Biochemist: The target is a bacterial SCP2 domain-containing protein: MKFSFLLYALKIKIQKAAKKSAEFKEHLKEKNFTLVIKTADGKRGRFFTFLNGDVISKKGDDTNANVSLIWKDADSAFKIMASGNNEETMKALQNGILKLEGDAQLALWFTGTIKMMMKA

The starting nanobody, numbered sequentially along its chain, is: EVQLQASGGGLVQAGGSLRLSCAASRSISGFVAVGWYRQAPGKQRELVASIYSDGKIEYPDSVKGRFAISRDNAENTVYLQMNSLKPEDTAVYYCNTQVVFGPDFWGQGTQVTVSS

In silico complex, binder last:
């Protein structure tokens, strides 16, 4: 529940940033692809499709996604993503709590885009 | 915290070769990207080479065909073989690792100077 809401909130933040900042909108035009963030059991997830500066996002999986970020479970995903603690994500990748499948460059672009949006 | 130490720089004549090494304080097999960047005085830091976790390797046109990146996961080390060096390759070279949602980890740089 919390994980699904966090992903929905992320969708809303990206869409709002694209409306308020021409600079961010131009950044979004750099890549056209679909990324999914989901749990390993396939019960929870959300995809994000970037196309010509627009972002479309819906609950669920997309089997044609260019890249997937796969969390062991929703509680771990929420705790780590909500913390904003970048080192916790590194540890999750190293210990298998988070897995990346597909295009690694697009995954890095996606997370760099989130950092730009949040100005962390 | 990942600590990275770059070494192998030095002074070399144009046309020469150098091999840079980057030792990591922990395993590099789990990172999404490992790579090399360089920064010449008064210029922005630029990508030189990167290995991604999906197996792809990236080089900018300025070094493609002359530089080769590799890694040794058992030794937690990333290498940059630099051949056919030009004076324009003069810079401080830094190694870097990246994770999704995590910080980039940067090493201390090593100076490469290519004389004409």
């Amino acid at each position: 529940m919390k994980f699904s809401f966090l992903l929905y909130a992320l969708k809303i933040k990206i869409q709002k940033a694209a409306k308020k900042s021409a600079e961010f909108k131009e950044h979004l035009k750099e890549k056209n692809f679909t990324l999914v963030i989901k749990t390993a059991d396939g019960k929870r997830g959300r995809f994000f499709t970037f196309l010509n500066g627009d972002v479309i996002s819906k609950k669920g999986d997309d089997t044609n996604a260019n890249v997937s970020l796969i969390w062991k479970d929703a509680d771990s995903a929420f705790k780590i993503m909500a913390s904003g603690n970048n080192e916790e994500t590194m540890k999750a990748l190293q210990n298998g709590i988070l897995k990346l499948e597909g295009d690694a460059q697009l995954a890095l672009w996606f997370t760099g885009t989130i950092k730009m949006m949040m100005k962390a | 915290e990942v600590q990275l130490q770059a070494s192998g720089g030095g002074l070399v004549q144009a046309g020469g070769s150098l091999r840079l090494s980057c030792a990591a304080s922990r395993s590099i097999s789990g990172f999404v990207a490992v790579g090399w960047y360089r920064q010449a005085p008064g210029k922005q830091r630029e990508l030189v080479a990167s290995i991604y976790s999906d197996g792809k390797i990236e080089y900018p046109d300025s070094v493609k065909g002359r530089f080769a990146i590799s890694r040794d996961n058992a030794e937690n080390t990333v290498y940059l073989q630099m051949n056919s060096l030009k004076p324009e390759d003069t810079a401080v070279y830094y190694c870097n690792t990246q994770v999704v949602f995590g910080p980039d980890f940067w090493g201390q740089g090593t100076q490469v100077t290519v004389s004409s």

Structural biologist: Every structure and binding outcome here is computed, not measured.

Biochemist: Should the binder swap Gly30Val + Phe31Val bind worse than the starting design?

Structural biologist: Yes, it is predicted to, so the start remains the current lead. In CDR1, Gly30 grazes target Leu93 and Phe31 rests on target Met90. The candidate has no reliable placement, so contacts cannot assign blame.

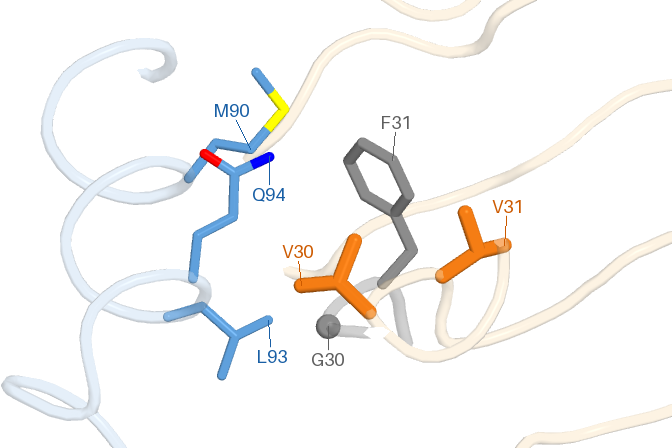
Binder Gly30Val + Phe31Val with target Met90, Leu93 and Gln94; old side chains are gray, new ones orange and target residues blue. In every panel, a dashed line is a polar contact in that particular model; only those that persist from model to model count as bonds in the text.

Biochemist: How would you describe the impact of Tyr52Thr?

Structural biologist: Strongly negative, by prediction. This CDR2 tyrosine covers target Ala104, Gln105 and Leu108. Threonine gives no convincing complex, perhaps because it cannot replace that broad ring.

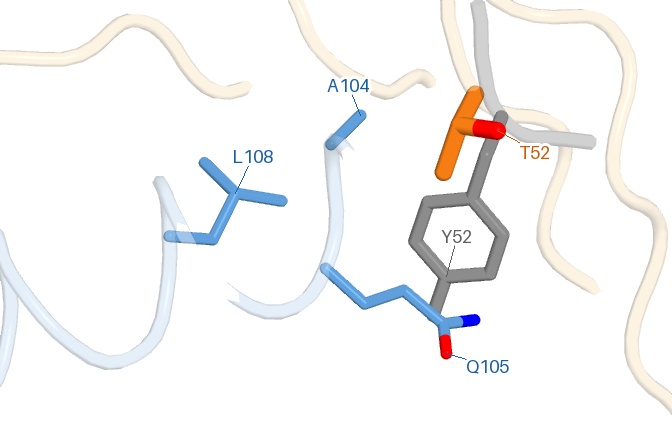
Binder Tyr52Thr with target Ala104, Gln105 and Leu108.

Biochemist: Summarise the consequence of Ser29Thr + Phe105Leu.

Structural biologist: Enhanced predicted binding, making this the current lead. Neither old residue holds a steady contact. Thr29 in CDR1 now brushes target Gln94, while Leu105 in CDR3 stays unengaged, so the contacts explain little.

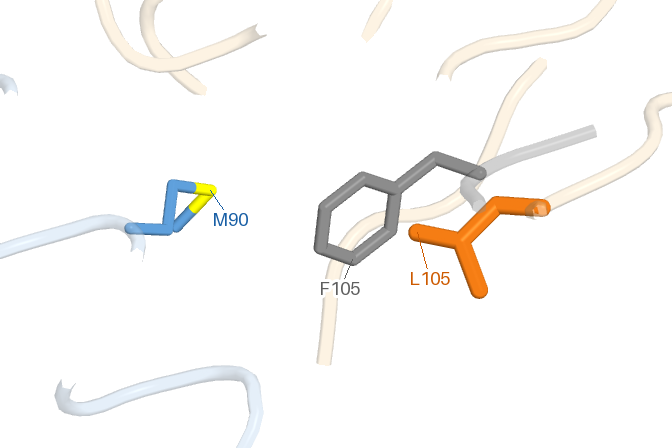
Binder Phe105Leu with target Met90.

Biochemist: Does Ser27Tyr + Tyr52Gln impair binding?

Structural biologist: Yes, severely, in the model. In the current lead, Ser27's backbone hydrogen-bonds to target Gln94, while Tyr52 bonds to target Gln105 and lies against Leu108. The candidate cannot be placed confidently, and either swap could contribute.

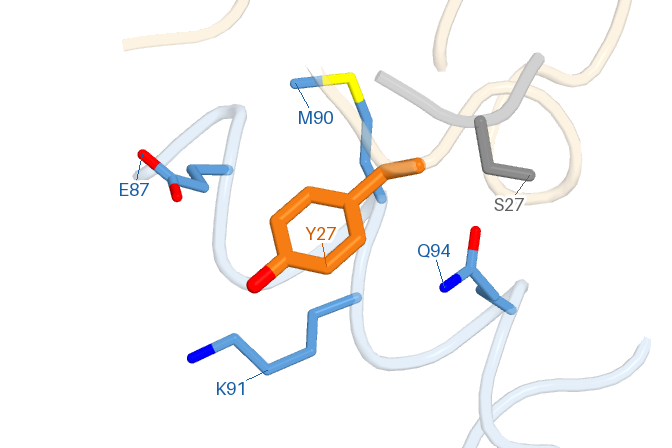
Binder Ser27Tyr with target Glu87, Met90, Lys91 and Gln94.

Biochemist: Before I order Arg26Glu + Gly102Phe, does it hurt binding?

Structural biologist: Yes, predicted binding suffers. Binder position 26 trades a salt bridge with target Glu87 for a like-charge encounter, and leaves Met90. Phe102 reaches target Met81, Asn86, Thr89 and their neighbours, but binder Pro103 loses Asn86. Repulsion or a displaced CDR3 could be responsible.

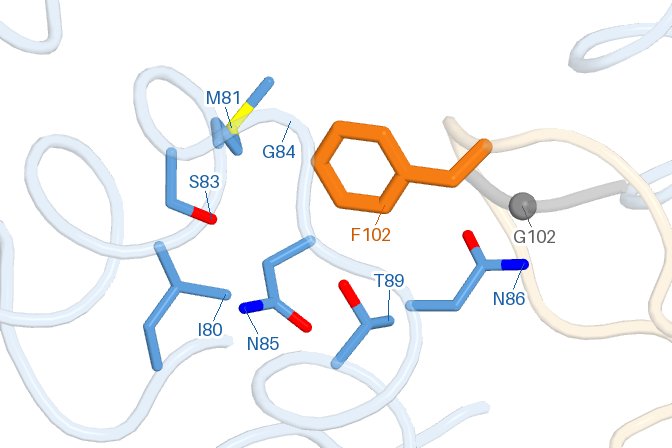
Binder Gly102Phe with target Ile80, Met81, Ser83, Gly84, Asn85, Asn86 and Thr89.

Biochemist: How does Gly30Thr + Glu58Tyr affect the bound state?

Structural biologist: It is predicted to be destabilised. Thr30 settles against target Gln94, but binder Ser27 loses its hydrogen bond there. Tyr58 only skims target Gln105, which Glu58 hydrogen-bonds. The added packing may not repay the lost bonds.

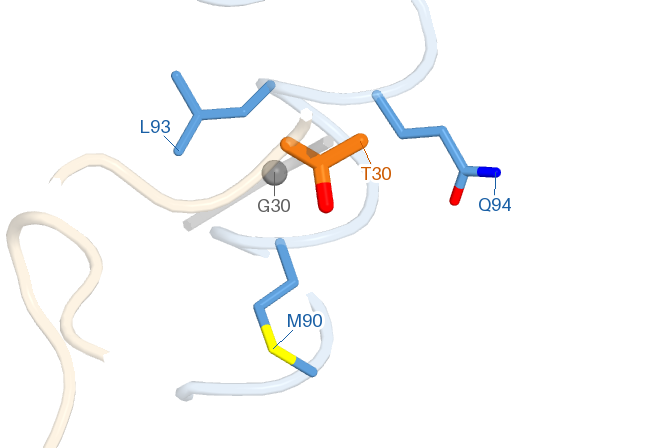
Binder Gly30Thr with target Met90, Leu93 and Gln94.

Biochemist: Should Gly102Leu bind worse than the current lead?

Structural biologist: Yes, worse binding is expected. Leucine meets target Asn86 and Thr89, but glycine's backbone hydrogen bond to target Lys115 disappears, and binder Arg26 and Pro103 lose packing. A bulky side chain here probably shifts the loop.

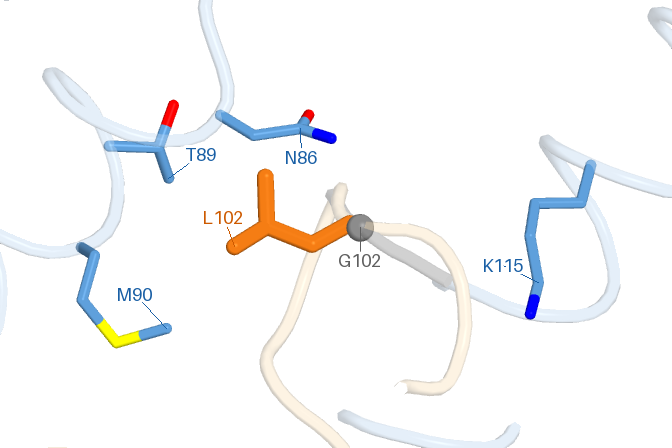
Binder Gly102Leu with target Asn86, Thr89, Met90 and Lys115.

Biochemist: What impact does Val32Ile + Gln98Glu have?

Structural biologist: Very negative, the model suggests, with no dependable pose. Val32 nestles among target Leu100, Ala104 and Leu108, and Gln98 also touches that last leucine. Crowding and a charge beside a greasy patch are both plausible causes.

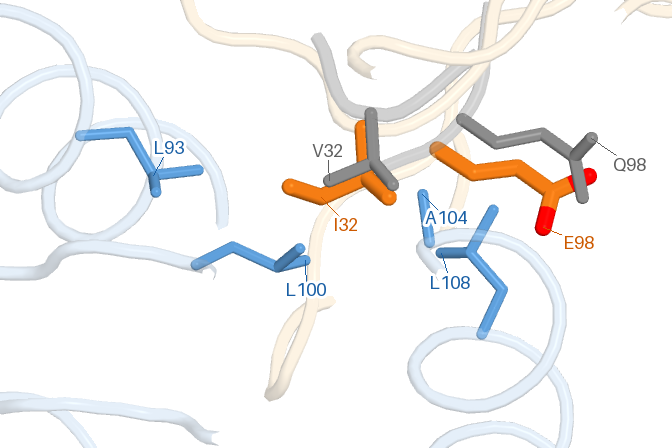
Binder Val32Ile + Gln98Glu with target Leu93, Leu100, Ala104 and Leu108.

Biochemist: Sum up what Val100Leu does to binding.

Structural biologist: It enhances predicted binding and becomes the current lead. This CDR3 residue keeps target Ala107 and Thr111, reaches the target's own Leu100 and adds a backbone hydrogen bond to Thr111. The longer hydrophobic side chain seems to fill the site better, despite some lost contacts elsewhere.

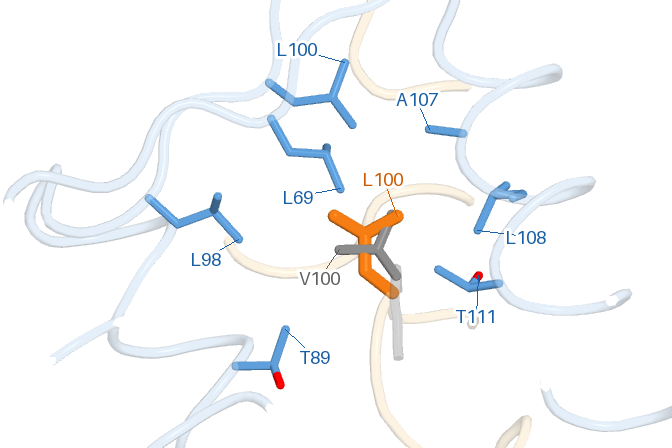
Binder Val100Leu with target Leu69, Thr89, Leu98, Leu100, Ala107, Leu108 and Thr111.

Biochemist: Does Tyr52His impair binding?

Structural biologist: Yes, modelled binding is greatly impaired. Tyrosine spans target Ala104, Gln105 and Leu108, whereas histidine yields no trustworthy arrangement. A smaller, more polar ring is apparently not enough.

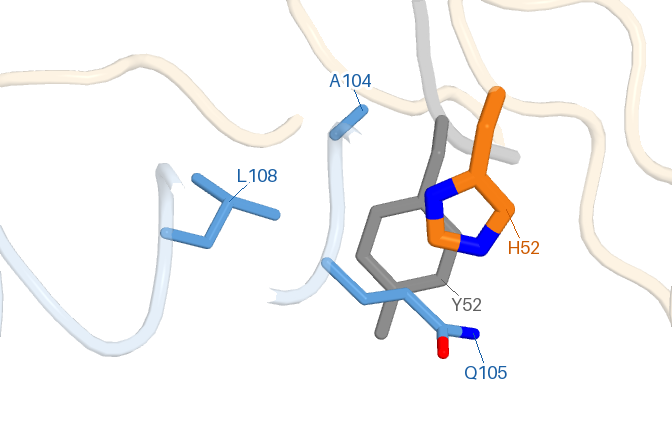
Binder Tyr52His with target Ala104, Gln105 and Leu108.

Biochemist: Before Leu100Phe goes on the order sheet, does it hurt?

Structural biologist: No, it is predicted to be essentially neutral, so leucine stays. The ring adds contacts including target Leu69, Leu93 and Leu98, but binder Val32 loses target Leu100, and binder Phe101 loses target Trp71 and Met81. Gains and losses may cancel.

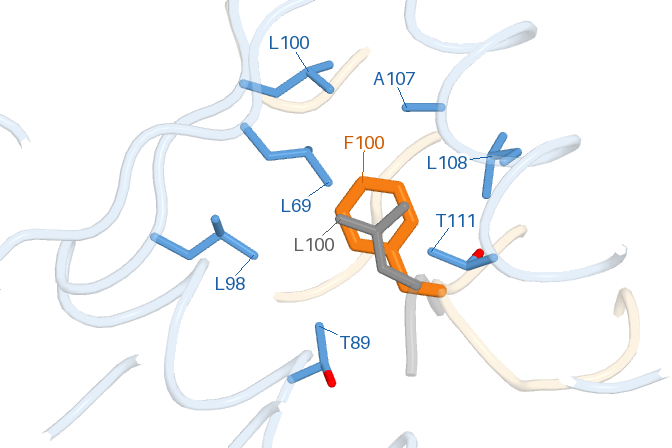
Binder Leu100Phe with target Leu69, Thr89, Leu98, Leu100, Ala107, Leu108 and Thr111.

Biochemist: How would you characterise the bound state with Ser53Ile + Leu105Phe?

Structural biologist: Stabilised, by prediction, and both swaps carry forward. Ile53 presses on target Leu100, which serine only grazes, while either residue at 105 just brushes target Asn86. Hydrophobic packing is a plausible reason, though neither swap is tested alone.

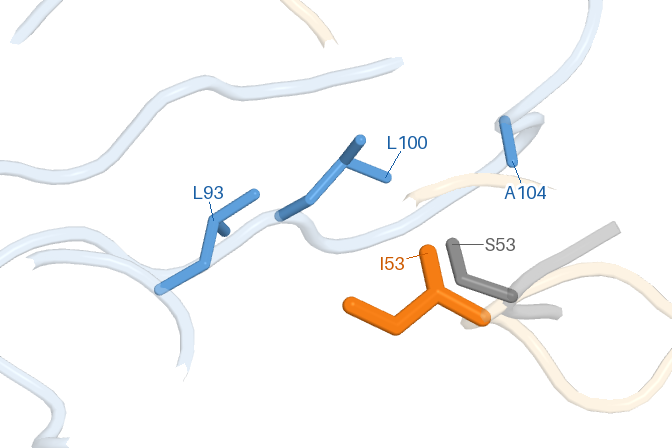
Binder Ser53Ile with target Leu93, Leu100 and Ala104.

Biochemist: Should Leu100Val bind worse than the current lead?

Structural biologist: Yes, it is computed to be worse. Valine keeps target Ala107 and makes a backbone hydrogen bond to Thr89, but gives up Leu69 and Thr111. Again, reach appears to matter.

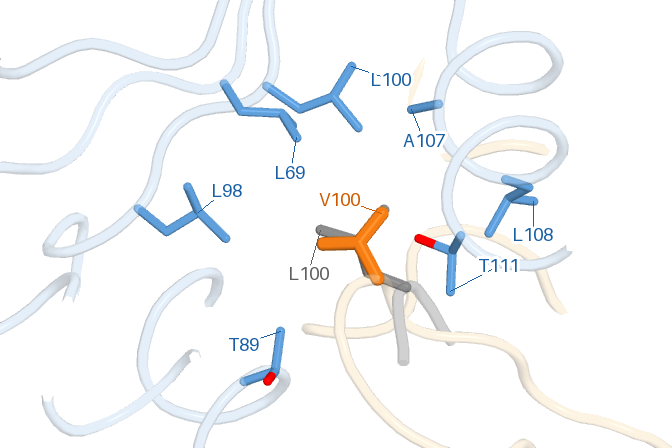
Binder Leu100Val with target Leu69, Thr89, Leu98, Leu100, Ala107, Leu108 and Thr111.

Biochemist: How would you describe the effect of Arg26Asn + Gly102Tyr?

Structural biologist: Sharply negative, in the prediction. Asn26 lacks the salt bridge to target Glu87 and scarcely reaches Met90. Tyr102 leans on target Asn86, which glycine only skims, while binder Leu100 loses target Leu69 and its bond to Thr111. Bulk at 102 may again disturb CDR3, but the swaps cannot be separated.

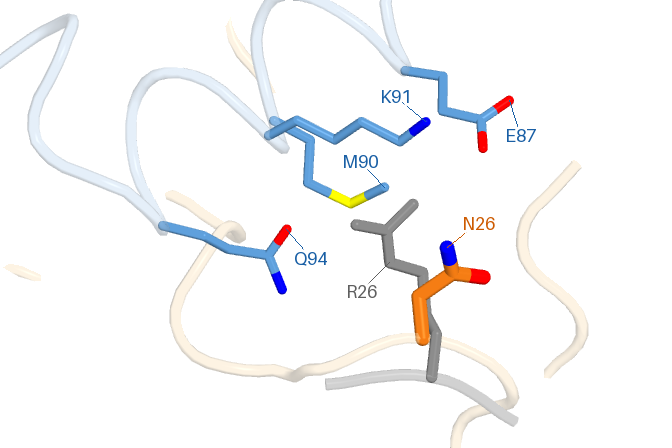
Binder Arg26Asn with target Glu87, Met90, Lys91 and Gln94.

Biochemist: Summarise the consequence of Arg26Tyr + Val99Tyr.

Structural biologist: Reduced predicted binding. Tyr26 replaces the salt bridge to target Glu87 with a hydrogen bond, Tyr99 adds target Asn86, and both keep target Met90. These contacts do not clearly explain the decline.

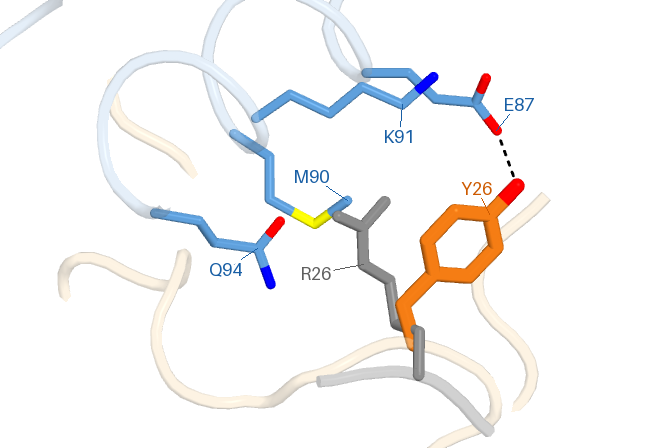
Binder Arg26Tyr with target Glu87, Met90, Lys91 and Gln94.

Biochemist: Does Thr29Ser impair binding?

Structural biologist: Yes, modelled binding is impaired. Both residues merely graze target Gln94, yet with serine, binder Leu100 and Phe101 lose contacts. Threonine may help indirectly, perhaps by shaping CDR1.

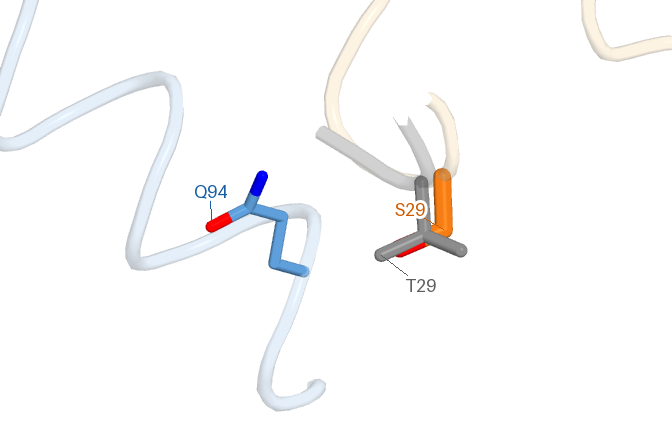
Binder Thr29Ser with target Gln94.

Biochemist: Before I order Asp54Asn, does it hurt binding?

Structural biologist: No, it is expected to be about neutral, and the current lead stands. Asparagine removes a like charge near target Asp103 and hydrogen-bonds to the backbone of target Gly102 instead of Ala104. Lost contacts, including binder Tyr52's with target Leu108, may offset that relief.

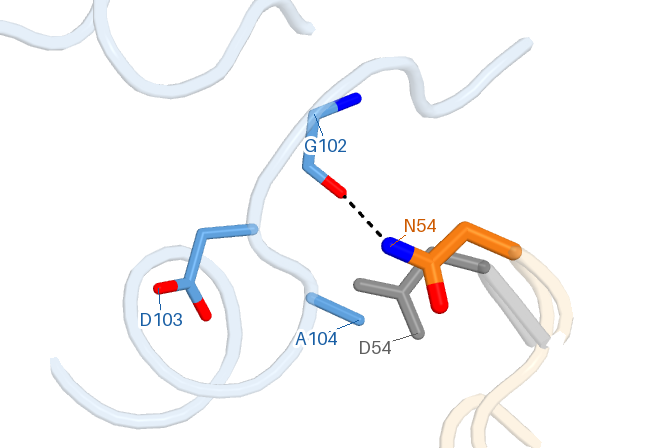
Binder Asp54Asn with target Gly102, Asp103 and Ala104.

Biochemist: What does Val99Ile do to the bound state?

Structural biologist: It is predicted to stabilise it, and this candidate becomes the current lead. Isoleucine keeps target Met90 and adds Asn86, while binder Ile53 gains target Leu93 and CDR3 contacts rearrange. Tyrosine reaches Asn86 too, so the benefit may lie in a snugger fit.

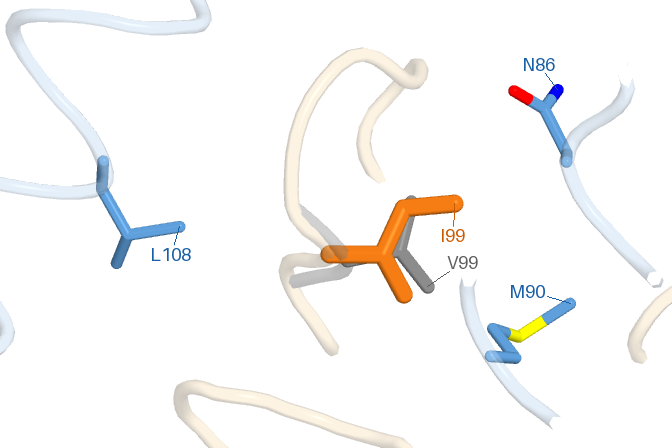
Binder Val99Ile with target Asn86, Met90 and Leu108.

Biochemist: Should Arg26Phe bind worse than the current lead?

Structural biologist: No, about the same by prediction, so arginine stays. Phenylalanine gives up the salt bridge to target Glu87 but keeps Met90 and adds Lys91. Packing can apparently stand in for the charge pair.

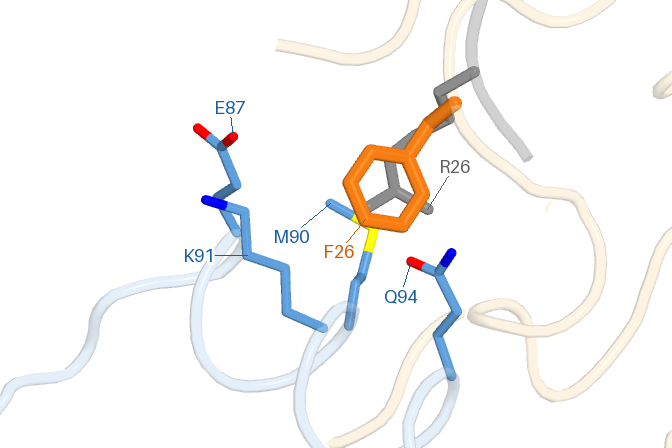
Binder Arg26Phe with target Glu87, Met90, Lys91 and Gln94.

Biochemist: Which design is best overall?

Structural biologist: The one carrying Ser29Thr + Ser53Ile + Val99Ile + Val100Leu, with Phe105 restored. It is predicted to bind far better than the start, through a confidently modelled interface: EVQLQASGGGLVQAGGSLRLSCAASRSITGFVAVGWYRQAPGKQRELVASIYIDGKIEYPDSVKGRFAISRDNAENTVYLQMNSLKPEDTAVYYCNTQILFGPDFWGQGTQVTVSS

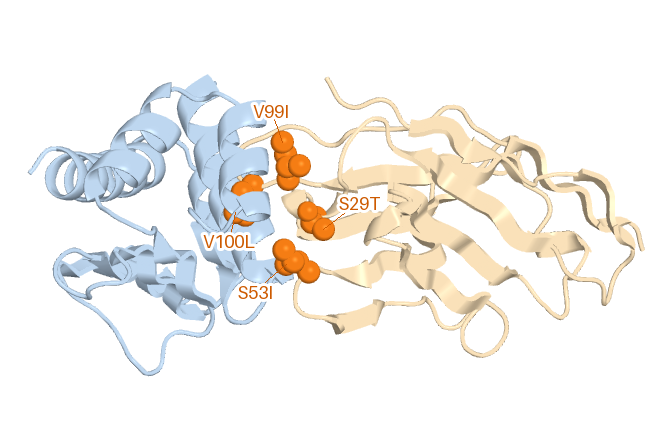
The final complex, with the target pale blue, the binder pale orange and side chains that differ from the start as orange spheres.

Biochemist: So what does this target want from a binder?

Structural biologist: The predictions favor hydrophobic side chains of the right reach in CDR3: isoleucine at 99 against target Met90, and leucine or phenylalanine at 100 against target Leu100, Ala107 and Thr111, with binder Phe101 alongside. In CDR2 they favor Tyr52 over target Ala104, Gln105 and Leu108, and possibly isoleucine at 53. Binder Lys56 and Glu58 supply polar contacts to target Asp103 and Gln105, though neither is tested alone, and 54 accepts aspartate or asparagine. In CDR1, they favor threonine at 29, and arginine or phenylalanine at 26 against target Met90.

They argue against replacing Tyr52 with something smaller, adding bulk at Gly102 or shortening binder position 100 to valine. Paired swaps involving Gly30, Phe31, Val32, Glu58 or Gln98 also fare poorly, as does the pair that puts a negative charge at 26 beside target Glu87, though individual blame remains uncertain.